Client: This site on immunity protein 21 of a polymorphic toxin system mixes glycine-rich loops, which offer mostly backbone, with acidic side chains and a few aromatic rings. How does a 76-residue minibinder satisfy all three?

The target sequence is: MVRYSESGVVEWVQSGGGPLIAVPETVLLFWTGADGEENASDYDRACEIDGYLGLLPVGDSAALVLGDQPASTAFLPEHGAFVRLWAAESEDEVLAGVDTAITSAEWLHEVRWEVPGTVLLFDSAWPGKDTDRTDCLRVELEPGRYAVRAANVQPGPETWLGLVQLRRLP

The starting binder is: MSEAQEILRELSQSFIYSSLPPEQKEFYRRVVKAFVRNPEGLLESLREIYEEYREFLLEEQKEQVEKAIERLERLR

This is the structural model for those sequences.
Amino acid sequence: MVRYSESGVVEWVQSGGGPLIAVPETVLLFWTGADGEENASDYDRACEIDGYLGLLPVGDSAALVLGDQPASTAFLPEHGAFVRLWAAESEDEVLAGVDTAITSAEWLHEVRWEVPGTVLLFDSAWPGKDTDRTDCLRVELEPGRYAVRAANVQPGPETWLGLVQLRRLP
Amino acid sequence: MSEAQEILRELSQSFIYSSLPPEQKEFYRRVVKAFVRNPEGLLESLREIYEEYREFLLEEQKEQVEKAIERLERLR
Repeated sequence: MVRYSESGVVEWVQSGGGPLIAVPETVLLFWTGADGEENASDYDRACEIDGYLGLLPVGDSAALVLGDQPASTAFLPEHGAFVRLWAAESEDEVLAGVDTAITSAEWLHEVRWEVPGTVLLFDSAWPGKDTDRTDCLRVELEPGRYAVRAANVQPGPETWLGLVQLRRLP
Repeated sequence: MSEAQEILRELSQSFIYSSLPPEQKEFYRRVVKAFVRNPEGLLESLREIYEEYREFLLEEQKEQVEKAIERLERLR
């Protein structure tokens, strides 16, 4: 089921085991997920991303892979950031810690991503044509070039988050 | 999300992928691919893949896989 990212509403995307991927809507149907020859699928390409972030060519655009491990992930429009849940006691604890986490983060990776507009966040094992059959979030983004950076933060003793911040470039 | 997909999600989230040996990573990757290709056949696929890979898994991982198999069997 495809859900829409809206200000003031937090929707989490669950992974079924594969890395989550943000694919531009305009090239969604080019993403074939786990379909195709063994060890040569689009999903295999996503799994080969080393570290927290990677870009994969998809059609005439690129998709952003949220690497390392599968984690429930939400998009927070007011921060321009994905929040990846490594560990937490509650959603309220996560949301209360996000502002501080962002300002205190030690950013580890940065990539440049040309975004044509809206992207869909879902488990990379699924083909783009099948996003209505899996957990999926539609994220509206202004077209442009983005600096995308990742960090791991621990805003509390039992709260461990991954951050992926998108900052649109002039 | 189907109950089988939820069982798979819980199984895959019990481990930190970045620290896994290559054979263990390949086990989970193959299980996920099998599910997406044929969701209704997950139980049979998981049994076959587990038989192939179980010598590479830790006892804790084996327990978690066997629990997942039992849960899938109850869905039949």

Consultant: Every structure and outcome here comes from computation, not from experiment. The starting model relies largely on the binder's second helix. Its Arg29 and Lys33 form salt bridges with target Glu48 and Asp44, its Val32 and Val36 rest against target Tyr43 and Trp126, respectively, and its Arg37 hydrogen-bonds to target backbone. Each mutant is compared with the parent sequence, meaning the best design so far.

Client: Would swapping the parent sequence for the R9K, E26K mutant improve our hit?

Consultant: No, it is predicted to be a lateral change. In the first helix, Arg9 lies against target Ser15, whereas Lys9 hydrogen-bonds to target Gln14. In the second, Glu26 only grazes target Asn39, whereas Lys26 forms a salt bridge with target Glu38. Other contacts shift, and binder Ser18 loses its hydrogen bond to target Asp68, so gains and losses may cancel. Neither substitution is kept.

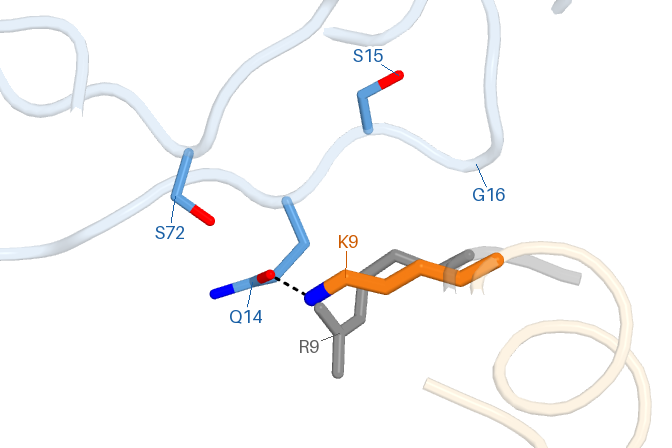
R9K near target Gln14 and Ser15, with the old side chain gray, the new one orange and target residues blue. The close-ups each come from a single predicted structure, whose polar contacts are dashed; the description keeps to bonds found in a majority of the models.

Client: If R29K were made, would you call the result a stronger or weaker binder?

Consultant: Neither; predicted binding is comparable. Arg29 lies against target Tyr43 and Cys47 and pairs with Glu48. Lysine keeps the Tyr43 contact and pairs with target Asp44 instead, so one salt bridge seems to stand in for another. The parent sequence stays.

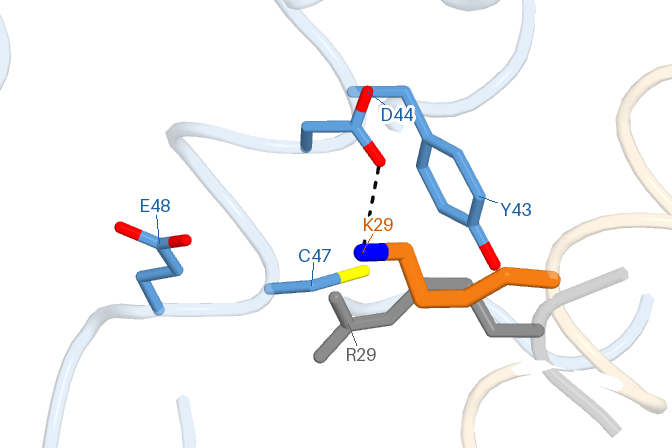
R29K beside target Tyr43, Asp44, Cys47 and Glu48.

Client: Could you tell me whether F35L with V36L is likely to hurt the interaction?

Consultant: Yes, it is predicted to hurt badly. In the second helix, Phe35 brushes target Trp126, while Val36 sits against target Ala125 and Trp126. The mutant cannot be placed reliably, so its contacts are unknown. Leucine may be too long for valine's niche, but either substitution could be responsible, and both are dropped.

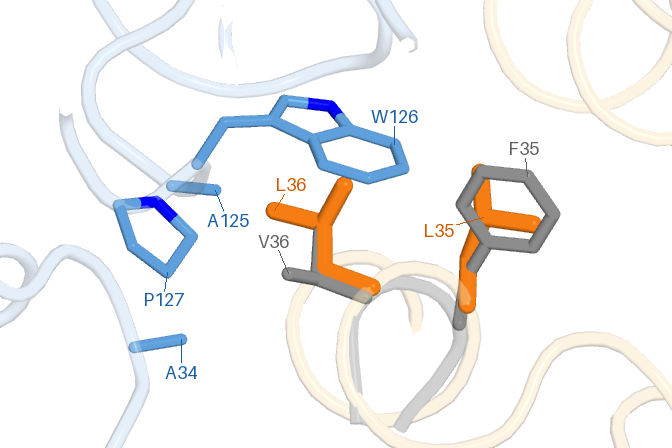
F35L and V36L laid onto the earlier design's pose, near target Ala125, Trp126 and Pro127.

Client: Does F15M with S18K disrupt association with the target?

Consultant: No, computed association is essentially unaffected. Both positions lie in the loop after the first helix. Phe15 hardly reaches target Gln69, and methionine finds no lasting contact. Lys18 rests against target Asp68 and Gln69 in place of serine's hydrogen bond to Asp68. A positive charge beside an acid does not guarantee a salt bridge, and neither substitution is retained.

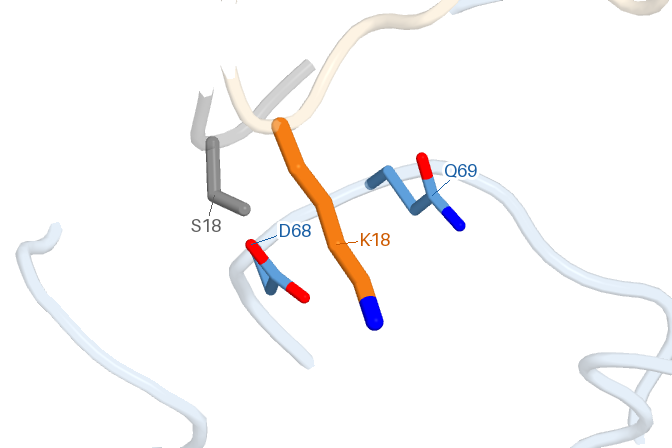
S18K beside target Asp68 and Gln69.

Client: What is your best estimate of whether K33D strengthens, weakens or preserves binding?

Consultant: It weakens it greatly, by this prediction. Lys33 lies against target Ala34 and Tyr43 and pairs its charge with Asp44. Aspartate yields no trustworthy bound arrangement, plausibly because it shortens the side chain and brings a negative charge to an acidic patch. Lys33 stays.

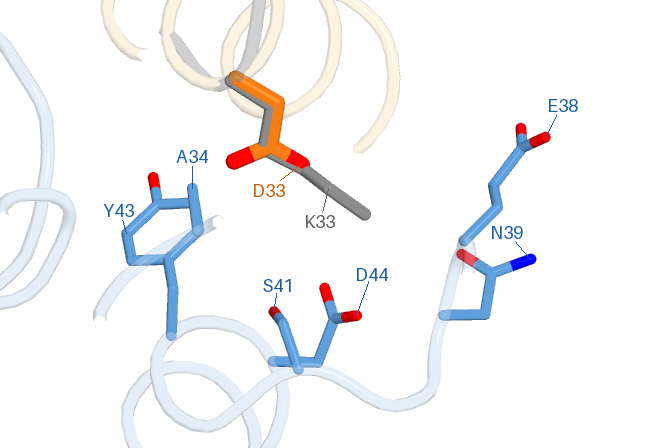
K33D laid onto the earlier design's pose, near target Ala34, Tyr43 and Asp44.

Client: Would S18N with F35I be a gain or a loss for binding?

Consultant: A predicted loss. Like serine, Asn18 hydrogen-bonds to target Asp68, here through that residue's backbone. Ile35 gives up phenylalanine's faint contact with target Trp126, and binder Met1 leaves target Gln14. Yet new packing appears elsewhere, so the contacts do not readily explain the decline. Both substitutions are discarded.

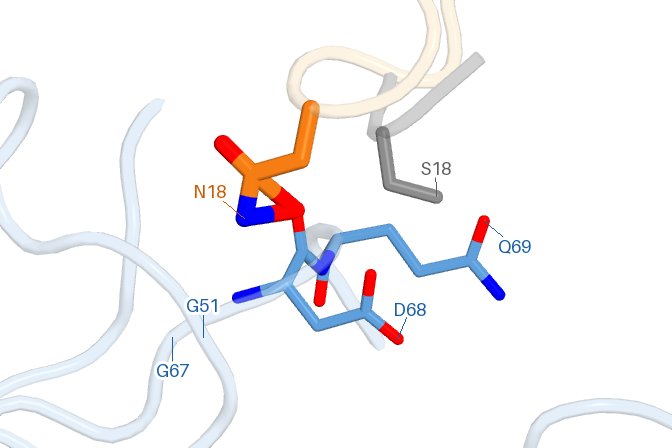
S18N near target Gly67, Asp68 and Gln69.

Client: Would the K33H, V36W mutant improve on the parent sequence?

Consultant: No, it is a predicted setback, with no dependable model of the complex. Histidine is shorter than lysine and usually neutral, making it a doubtful partner for target Asp44. Tryptophan may crowd target Ala125 and Trp126, where valine fits. The two effects cannot be separated, and the parent sequence stands.

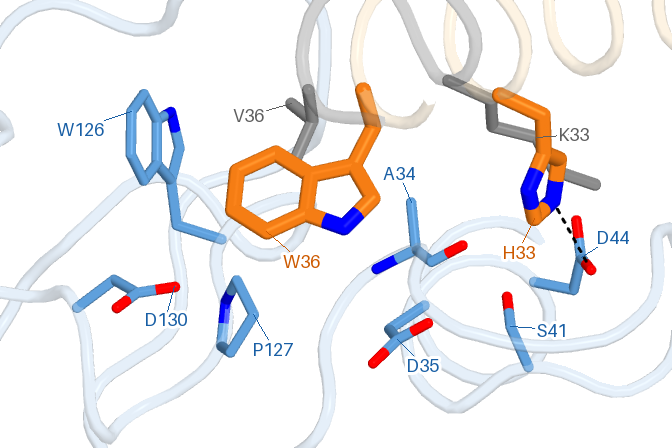
K33H and V36W near target Ala34, Asp44 and Trp126.

Client: Would R37F make a stronger or weaker binder?

Consultant: Much weaker, the model suggests. Arg37 hydrogen-bonds to the backbone of target Ala34 and Gly36. A phenyl ring cannot donate such bonds, which may be why the mutant has no convincing placement. Arginine is retained.

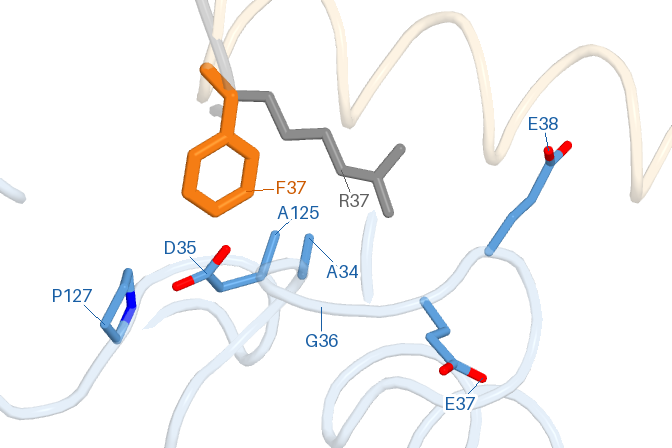
R37F near target Ala34, Asp35 and Gly36.

Client: Is E26R with R29Y likely to hurt the interaction?

Consultant: No, it is actually predicted to help. Tyr29 gives up arginine's salt bridge with target Glu48 but still lies against target Tyr43 and Cys47, and also reaches Gly18 and Pro19. Its backbone hydrogen-bonds to Tyr43. A flat ring plausibly suits this surface of glycine, proline and aromatic side chain. Arg26 has no persistent contact, so tyrosine is the likelier contributor, though this mutant does not isolate it. Both substitutions enter the parent sequence.

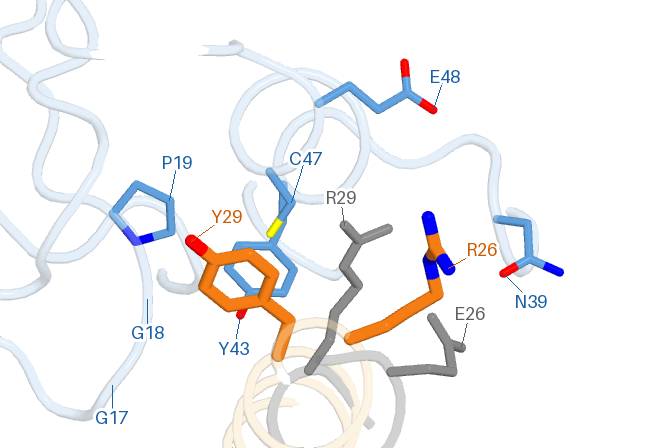
R29Y and E26R with target Gly18, Pro19, Asn39, Tyr43 and Cys47.

Client: Does K33L with R37K disrupt association?

Consultant: Yes, predicted association is severely disrupted, leaving no reliable pose. Leucine cannot reproduce the salt bridge from Lys33 to target Asp44. Lys37 stays positive but lacks arginine's broad, branched hydrogen-bonding group, which may be needed to span the backbone of target Ala34 and Gly36. Either loss could matter, and neither substitution is kept.

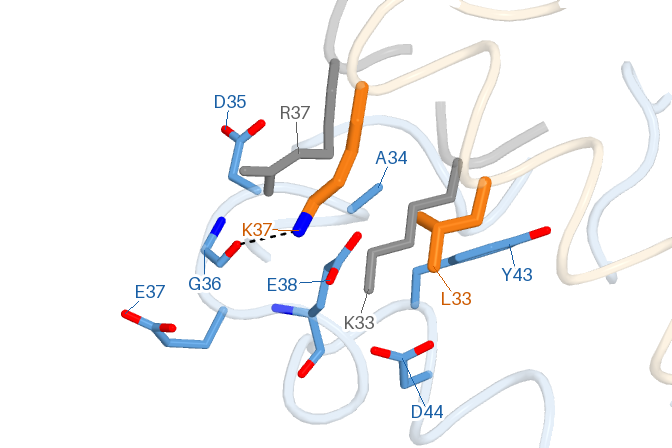
K33L and R37K near target Ala34, Gly36, Tyr43 and Asp44.

Client: Do you estimate that R9L strengthens, weakens or preserves binding?

Consultant: It weakens it sharply, by this computed estimate. In the current parent sequence, Arg9 both touches and hydrogen-bonds to target Gln14. Leucine's side chain cannot make that bond, and the mutant's position on the target becomes uncertain. The first helix may depend on that polar link in this setting, so Arg9 stays.

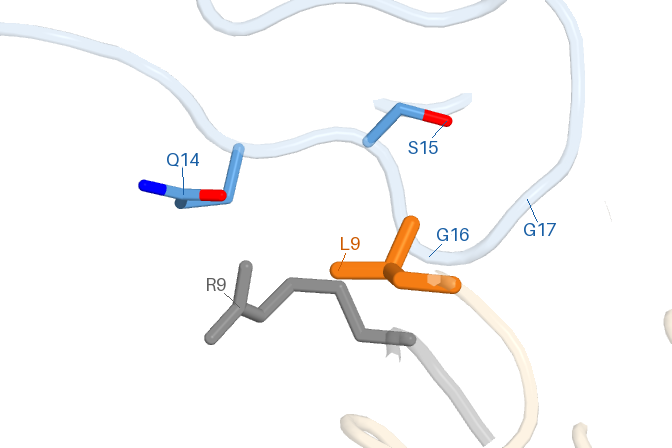
R9L near target Gln14, Ser15, Gly16 and Gly17.

Client: Would Q5L with R26E be a gain or a loss?

Consultant: A predicted gain. In the first helix, Gln5 only skims target Trp126 and Thr134, whereas Leu5 settles against Trp126, a natural partner for a nonpolar side chain. Position 26 returns to glutamate, with no stable contact before or after. That points toward leucine without proving it.

Nearby, binder Ser12 gains a hydrogen bond to the backbone of target Ser15, and binder Gln13 gains one to target Ser72. Binder Arg9 now touches target Asp135 and loses its bond to Gln14, while binder Tyr17 lets go of target Gly17 and Pro70. This mutant becomes the parent sequence.

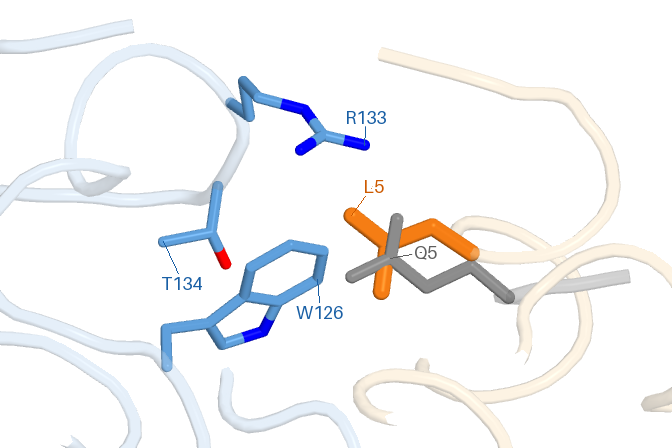
Q5L near target Trp126, Arg133 and Thr134.

Client: Would swapping this parent sequence for its R9L mutant improve our hit?

Consultant: Yes, this time it is a predicted improvement. Leu9 keeps arginine's contact with target Gln14 and drops the one with Asp135. Binder Ser12 trades its hydrogen bond to the backbone of target Ser15 for bonds to the backbone of Gly16 and Gly17.

Why the reversal? Arg9 no longer has a hydrogen bond to Gln14 to lose, and Leu5 may now hold the helix in place, letting a smaller residue at position 9 ease it against the glycines. That is an inference, but the substitution's predicted value clearly depends on the surrounding sequence. Leu9 is carried forward.

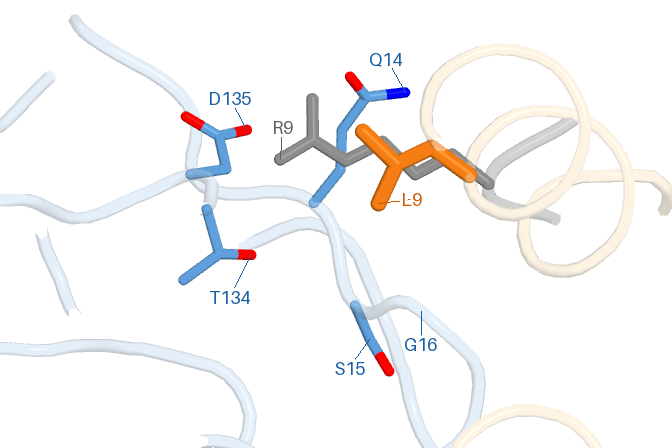
R9L near target Gln14, Ser15, Gly16 and Asp135.

Client: With Q13F and L20Y, would you call the binder stronger or weaker?

Consultant: Far weaker, in the prediction. Gln13, in the first helix, hydrogen-bonds to target Ser15 and Ser72, while Leu20, in the loop, rests against target Gln69 and bonds to it through its own backbone. Phenylalanine removes the polar amide, and tyrosine may fit poorly in leucine's place. With no credible pose for the mutant, the cause stays open. Both are rejected.

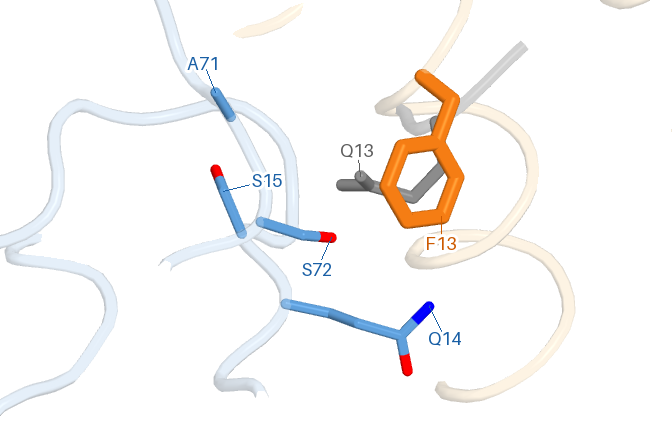
Q13F laid onto the earlier design's pose, near target Gln14, Ser15 and Ser72.

Client: Could you say whether S18P with K25R is likely to hurt the interaction?

Consultant: Yes, it is expected to hurt a great deal. Pro18 meets target Gln69 more fully than serine does, but in the second helix, Arg25 loses lysine's contact with target Asp68. Binder Leu8 also leaves target Gly16, and binder Ser12 loses its bonds to Gly16 and Gly17. Proline may constrain the loop and displace the first helix, although K25R could share the blame. Neither is kept.

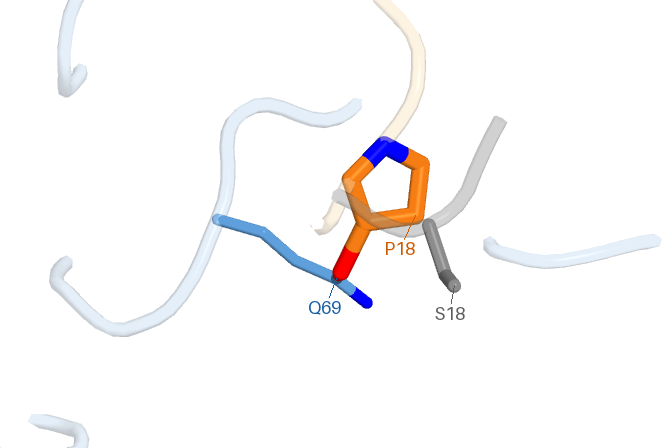
S18P beside target Gln69, with the old binder laid onto the new pose.

Client: Which design comes out best overall?

Consultant: The one carrying Q5L, R9L and R29Y. It is predicted to bind far better than the start, and its interface is modelled with confidence.

Its sequence is: MSEALEILLELSQSFIYSSLPPEQKEFYYRVVKAFVRNPEGLLESLREIYEEYREFLLEEQKEQVEKAIERLERLR

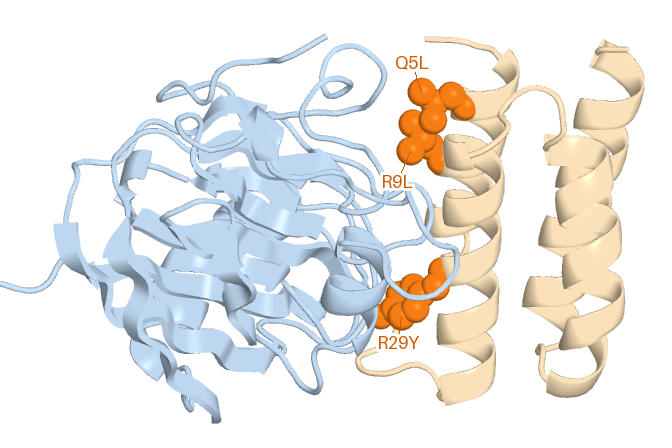
The whole final complex, with the target pale blue, the binder pale orange and the side chains that differ from the start as orange spheres.

Client: So what does this target want from a binder?

Consultant: On the second helix, the predictions favor Lys33 for target Asp44 and Arg37 for the backbone of target Ala34 and Gly36. They also favor designs with an aromatic Tyr29 over target Gly18, Pro19 and Cys47, and with compact Val32 and Val36, alongside Phe35, around target Trp126.

On the first helix, they favor nonpolar Leu5 against target Trp126, small polar Ser12 at the backbone of target Gly16 and Gly17, and the amide of Gln13 by target Ser15 and Ser72. Leu9 helps only in the background carrying Leu5 and Glu26.

The predictions argue against an acid at binder position 33 or a phenyl ring at 37. Paired substitutions suggest, less firmly, avoiding extra bulk at 36, aromatics at 13 and 20, and proline at 18. Simply adding positive charge brings no clear predicted benefit, despite the acidic surface. The favored design keeps its well-placed polar contacts and adds close nonpolar packing around them.